The target is a cupin domain-containing protein from Pseudomonadota.

Target sequence: MPIVQLSQAQQQTLSAPQDVGLPLSSPPSRIATHDAEPDAGVETGVWECTPGRWRRQIKNAEFCHFIQGRCRFIADSGEVFHIQAGDALYFPAHSEGIWEVDETVRKTYCLLP

Starting minibinder sequence: NRRRFKRELKRIQAEMFRELAKIPASDAKKNKKVLIRYTRILIRVYKRFGLAPKALRELKRLLKRAKKAKDDDVDEVLRGVLRVNQVEIEALEA

Structure prediction before any mutation:
Amino acid sequence: MPIVQLSQAQQQTLSAPQDVGLPLSSPPSRIATHDAEPDAGVETGVWECTPGRWRRQIKNAEFCHFIQGRCRFIADSGEVFHIQAGDALYFPAHSEGIWEVDETVRKTYCLLP
Amino acid sequence: NRRRFKRELKRIQAEMFRELAKIPASDAKKNKKVLIRYTRILIRVYKRFGLAPKALRELKRLLKRAKKAKDDDVDEVLRGVLRVNQVEIEALEA
């Protein structure tokens, strides 16, 4: 399994933006991604999301570090995580909640088995 | 009639978002129920005003898809209904 590097992640070119699956605002938030090693089976990369509210199930455990923007994650428990550039989060598998994105966010992430 | 149509579409969309916010993303059964309920409501409003016949036909097609949707397909159909309605709201604001 190779070492994977995300060089200059804040400047990483991403995919074409796609509408989020379960929007709660209009126009919907859009996400764009870069998969660092798509053929190696390594699930690490860069993710970006534009302003809006939307429902998200985080199926795999995930560690991520936000490098740009401002948002909140409102867990189903009601707990609110206020997030800005510099903040990192660990999401257990099957975490559910609502993203509220105020300023386009960018994060690096690693999905855990 | 255009202003009232727009107002009704916005009201229904906001109500739909409030109901969806109460439901976990993983609960396909509840999401499907909300999808079907609000698509039917939208169809009735689109019929009543008669101002968007093409969108009405698409909503009817999406209702059929919603009734047959597998759990994994619910999100796609939901996104389709919301997009049809949003396009019409934007057209009415122009």

All structures and binding changes described here are computed predictions, not measurements.

The first variant carries Leu20Lys, in helix 1 of the binder. Against the parent, which is the best design so far and here the starting sequence, it likely loses heavily on binding. Leu20 makes a backbone hydrogen bond to Arg55 on a target strand, whereas the lysine variant cannot be placed on the target with confidence. Lysine has the same backbone, so the fault presumably lies in its side chain, which trades a branched hydrophobic shape for a flexible chain with a positive charge near the arginine. Leu20 stays.

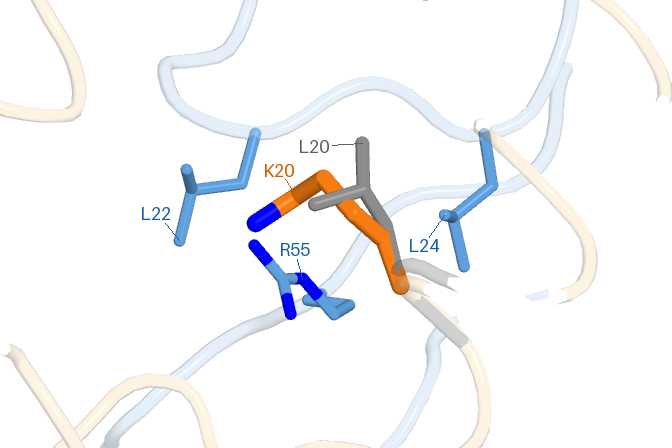
Leu20Lys is laid onto the parent's pose, with the old side chain in gray, the new one in orange, and target Leu22, Leu24 and Arg55 in blue. Throughout, dashed lines are the polar contacts of just the one model drawn; the text counts only contacts that most of the models share.

In the Gln13Glu variant, also altered in helix 1, predicted recognition of the target is far better. Glutamine and glutamate both merely graze target Ser26, and binder Gln86 loses its hydrogen bond to that serine, so the contacts do not explain the gain. A negative charge might help a helix rich in lysine and arginine, but this is conjecture. The variant becomes the parent.

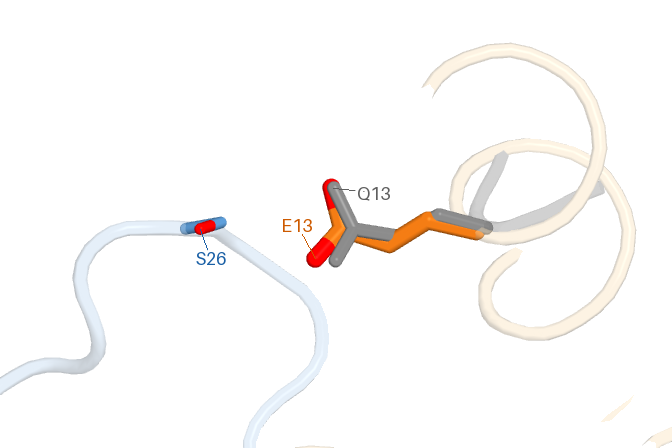
Gln13Glu is shown beside target Ser26.

For Ala21Gly, farther along helix 1, the computed binding verdict is neutral. The alanine rests against target Leu24, while the glycine instead makes a backbone hydrogen bond to target Arg55. A small hydrophobic contact appears to be exchanged for a polar one of similar worth. The parent keeps Ala21.

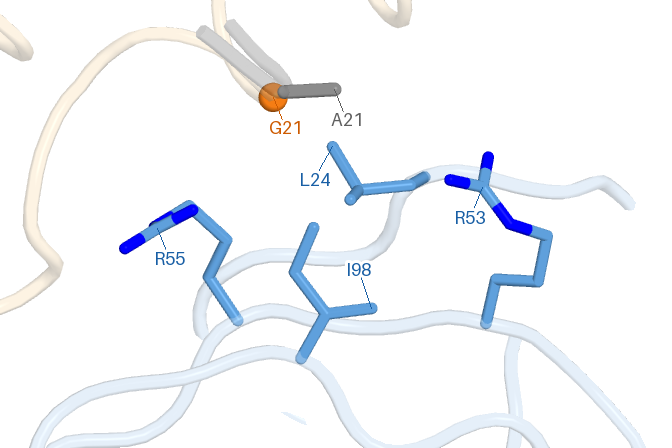
Ala21Gly is shown with target Leu24, Arg53, Arg55 and Ile98.

Against the parent, Ala25Gly, in the loop after helix 1, likely loses on binding. Ala25 lies against target Arg56 and hydrogen-bonds through its backbone to target Glu96. Glycine makes only glancing contact with target Arg55, Asp76 and Glu96. Removing the methyl group takes away packing surface and probably loosens the loop, making the backbone bond harder to hold. The replacement is dropped.

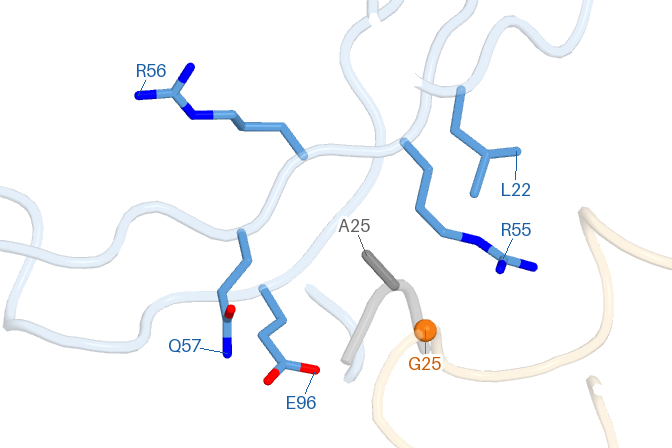
Ala25Gly appears among target Arg55, Arg56, Gln57 and Glu96.

In the Phe17Asp variant, modelled recognition of the target is far poorer. From helix 1, the phenylalanine ring lies along a target loop at Pro23, Leu24 and Ser25. With aspartate, no reliable bound arrangement emerges. A short, charged side chain covers little of such a surface and is costly to withdraw from water, which may account for the loss. Phe17 is retained.

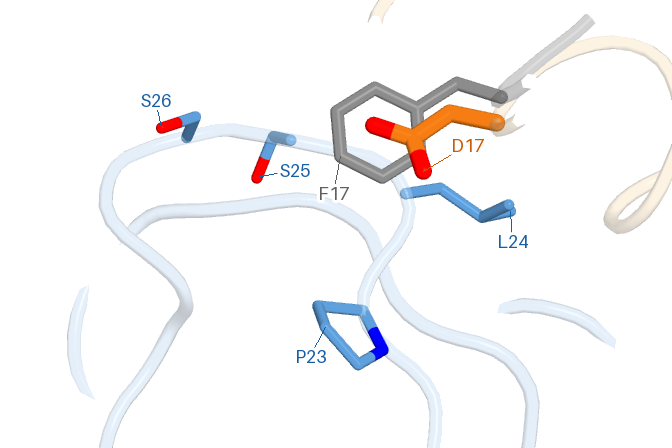
Phe17Asp is laid onto the parent's pose beside target Pro23, Leu24, Ser25 and Ser26.

Looking at Ile23Asp, in the binder loop, the predicted binding verdict is strongly unfavorable. The backbone of Ile23 hydrogen-bonds to target Arg55, but the position of the aspartate variant on the target is uncertain. Although an acid might seem a good partner for arginine, target Asp76 and Glu96 also lie nearby and could repel it. The isoleucine may also help to shape the loop. The parent is unchanged.

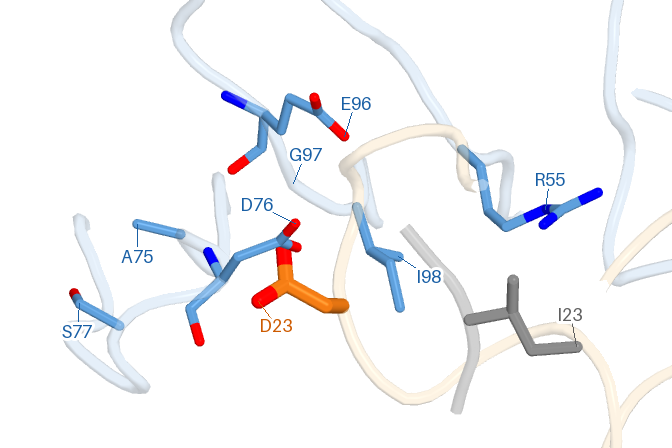
Ile23Asp is overlaid on the parent's pose near target Arg55, Asp76, Glu96 and Ile98.

Against the parent, Arg79Phe, in helix 4, likely loses by a wide margin on binding. Arg79 lies against Gly21 in the target loop. The variant is modelled in a different pose, with Phe79 meeting target Arg53, Ile74, Ile98 and Glu100. These contacts belong to another arrangement, so they cannot be read as additions to the existing interface. An exposed aromatic ring may favor a competing patch that suits the rest of the binder poorly. Arg79 stays.

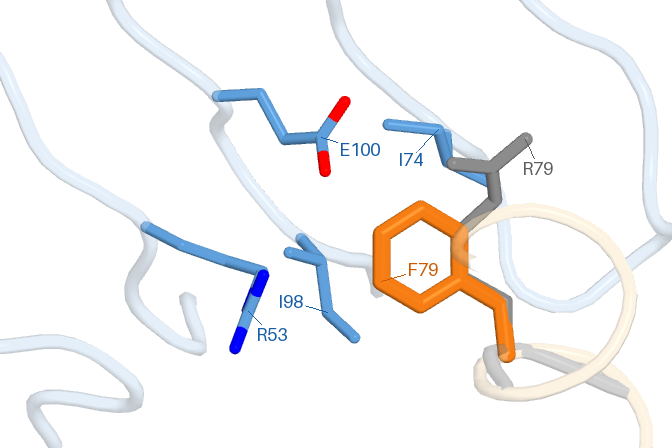
Arg79Phe is shown with the parent laid onto the variant's pose, near target Arg53, Ile74, Ile98 and Glu100.

In the Phe17Ile variant, recognition of the target is predicted to be far poorer. The ring's contacts with target Pro23, Leu24 and Ser25 give way to a complex with no dependable geometry. Isoleucine is hydrophobic, so that property alone seems insufficient here. It is smaller than phenylalanine, branches close to the backbone and offers no flat face to the target loop. The replacement is not kept.

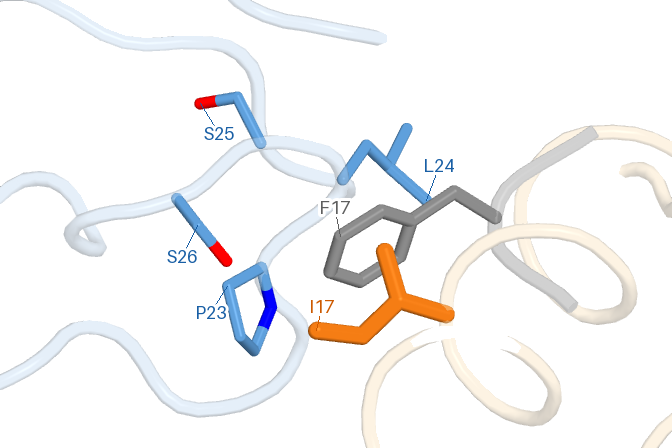
Phe17Ile is shown with target Pro23, Leu24, Ser25 and Ser26.

For Ala21Val, the computed binding verdict is strongly unfavorable. Valine still touches target Leu24, and binder Leu20 gains contact with the same residue. Elsewhere, however, binder Ala25 loses its backbone bond to target Glu96, while binder Asp75 and Leu82 part from target Leu22 and Pro23, respectively. The added bulk probably acts as a wedge, preserving the local contact while disturbing distant ones. Ala21 remains.

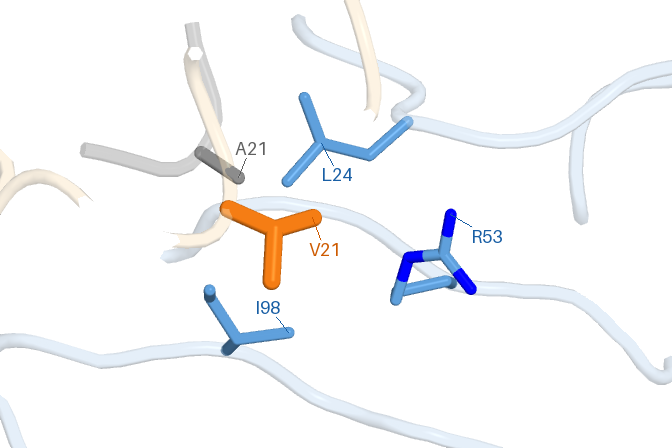
Ala21Val appears beside target Leu24, Arg53 and Ile98.

Against the parent, Leu20Met likely loses heavily on binding. In this parent, Leu20 both leans on target Arg55 and hydrogen-bonds to it through the backbone. The methionine variant finds no convincing placement. Because uncharged methionine fares badly, as lysine does, charge cannot be the whole explanation. Both are flexible and unbranched, which suggests that the shape of leucine matters. The parent keeps Leu20.

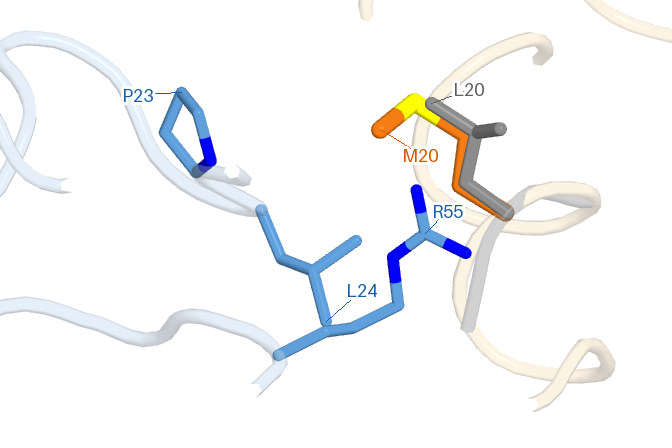
Leu20Met is laid onto the parent's pose with target Pro23, Leu24 and Arg55.

In the Asp75Glu variant, altered in helix 4, predicted recognition of the target is better. Aspartate contacts target Leu22, whereas glutamate reaches both Gly21 and Leu22. Binder Gln86 also comes to rest against target Pro27. The charge is unchanged, so the benefit plausibly comes from the extra methylene group, which lets the side chain extend farther along the target loop. This variant, carrying Gln13Glu/Asp75Glu, becomes the parent.

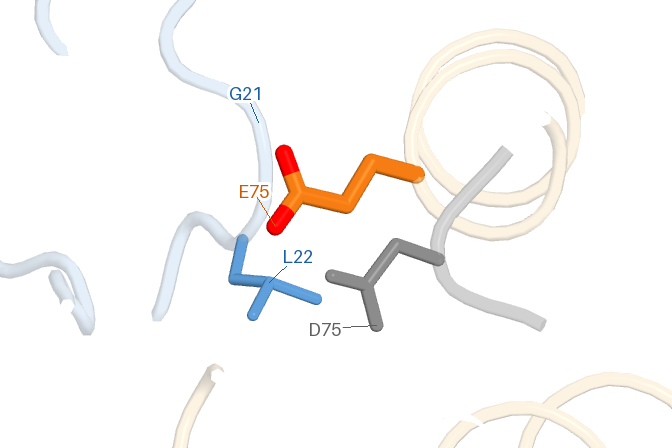
Asp75Glu is shown with target Gly21 and Leu22.

Looking at Phe17Val, the modelled binding verdict is strongly unfavorable. Phe17 now spans the target loop from Pro23 to Ser26, and with valine the binder cannot be positioned reliably. Valine branches like isoleucine and is smaller still, so the result supports the inference that this site needs a broad side chain. Phe17 stays.

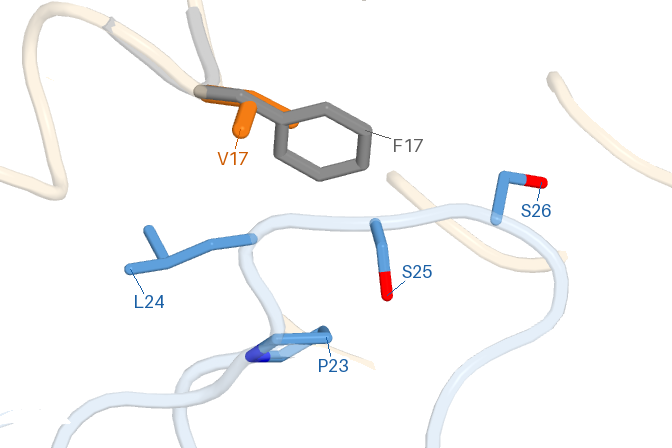
Phe17Val is overlaid on the parent's pose along target Pro23 to Ser26.

Against the parent, Arg83His, in helix 4, likely ties on binding. Arg83 forms a salt bridge with target Asp19. The shorter, mostly neutral histidine makes no lasting contact with the target, and binder Gln86 loses touch with target Pro27. The salt bridge apparently contributes little, as is often true of ion pairs exposed to water. With no gain, the replacement is not carried forward.

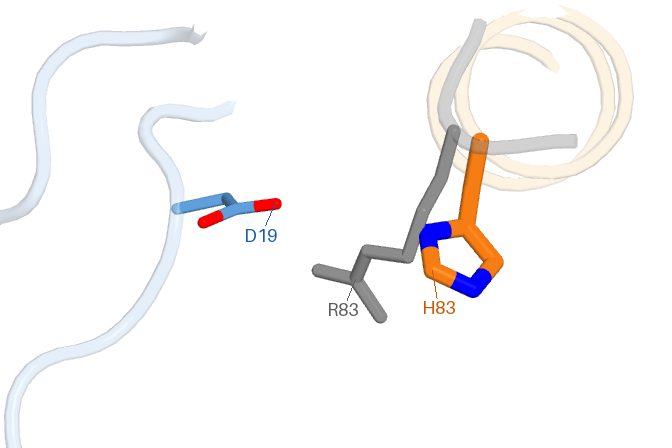
Arg83His is shown with target Asp19.

In the Phe17Glu variant, computed recognition of the target is far poorer. Where the ring covers target Pro23 to Ser26, glutamate yields no well-defined complex. It reaches farther than aspartate, but it likewise puts a water-seeking carboxylate where a broad nonpolar surface seems to be needed. The parent is unchanged.

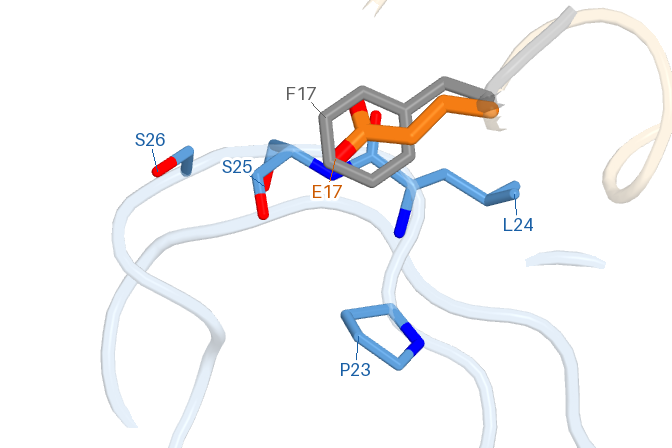
Phe17Glu is laid onto the parent's pose next to target Pro23 to Ser26.

For Leu78Tyr, in helix 4, the predicted binding verdict is favorable. Leucine touches target Leu22. Tyrosine keeps that contact, extends to target Pro23 and hydrogen-bonds to the proline's backbone. Binder Arg79 also gains a hydrogen bond to the backbone of target Gly21, although binder Ala21 no longer rests on target Leu24. Tyrosine seems to suit this loop because its ring can cover nonpolar side chains while its hydroxyl reaches a backbone carbonyl. The variant becomes the parent.

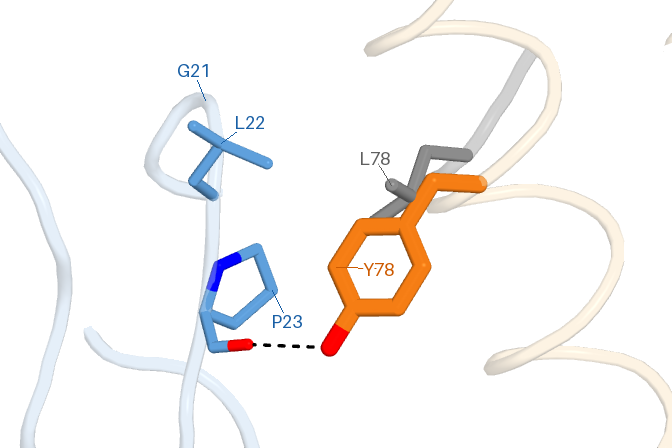
Leu78Tyr appears beside target Gly21, Leu22 and Pro23.

Against the new parent, Phe17Asn likely loses by a wide margin on binding. Phe17 here lies against target Leu24 and Ser25, while the asparagine variant has no trustworthy placement. Asparagine is neutral, so the losses with the acids are unlikely to reflect charge alone. What every replacement at this position lacks is the large aromatic ring, and Phe17 is retained.

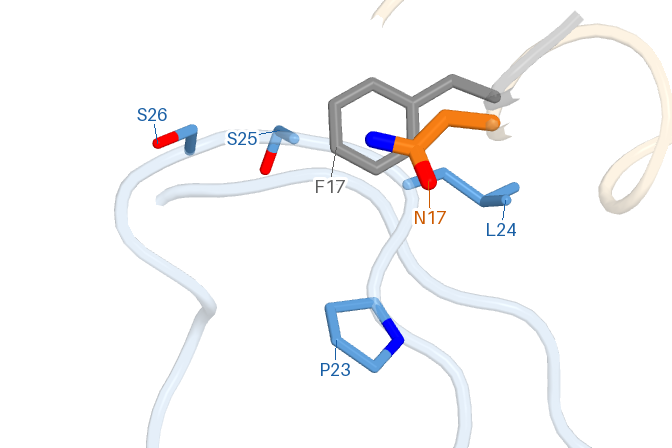
Phe17Asn is overlaid on the parent's pose with target Pro23 to Ser26.

In the Ala25Leu variant, predicted recognition of the target is poorer. Alanine fits against target Arg55 and Arg56 and makes a backbone hydrogen bond to target Glu96. Leucine keeps these contacts and adds target Leu22 and Gln57, and binder Leu20 also meets target Leu22. However, binder Ser26 loses its backbone bond to target Glu96, and binder Glu75 parts from target Leu22. The larger side chain appears to gain its contacts at the expense of more useful ones. Ala25 stays.

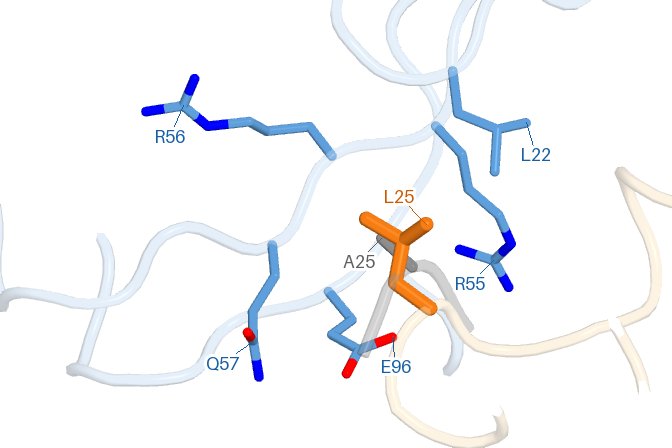
Ala25Leu is shown among target Leu22, Arg55, Arg56, Gln57 and Glu96.

The best design overall is Gln13Glu/Asp75Glu/Leu78Tyr. It is predicted to bind far better than the starting design, and its interface is modelled with confidence.

Final sequence: NRRRFKRELKRIEAEMFRELAKIPASDAKKNKKVLIRYTRILIRVYKRFGLAPKALRELKRLLKRAKKAKDDDVEEVYRGVLRVNQVEIEALEA

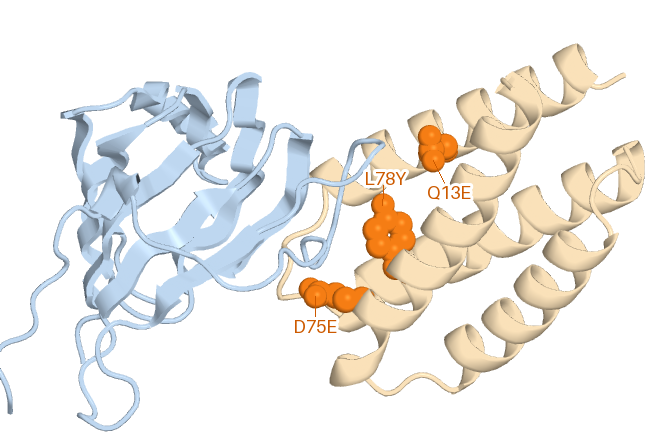
The whole final complex is shown with the target in pale blue, the binder in pale orange and the side chains of Gln13Glu/Asp75Glu/Leu78Tyr as orange spheres.

The predictions favor a binder that engages both the target loop from Gly21 to Ser26 and the strands bearing target Arg55, Arg56 and Glu96. Against the target loop, they favor aromatic surface and reach, supplied by the binder's Phe17, Tyr78 and Glu75. Tyr78 and Arg79 hydrogen-bond to the backbone of that loop. Binder Leu82 and Gln86, neither of them varied, complete the contact at target Pro23 and Ser26. Glutamate is also preferred to glutamine at binder position 13, for reasons the contacts leave open, while the salt bridge from binder Arg83 appears dispensable.

Against the strands, the modelled interface relies largely on the binder's backbone. Binder Ala21 and Ile23 hydrogen-bond to target Arg55, and binder Ala25 and Ser26 to target Glu96, which binder Pro24 also touches. Here the predictions favor alanine or glycine at position 21, alanine at 25, leucine at 20 and isoleucine at 23. Across the binder, they argue against smaller, nonaromatic residues at 17, lysine or methionine at 20, added bulk at 21 or 25, glycine at 25, aspartate at 23 and phenylalanine at 79.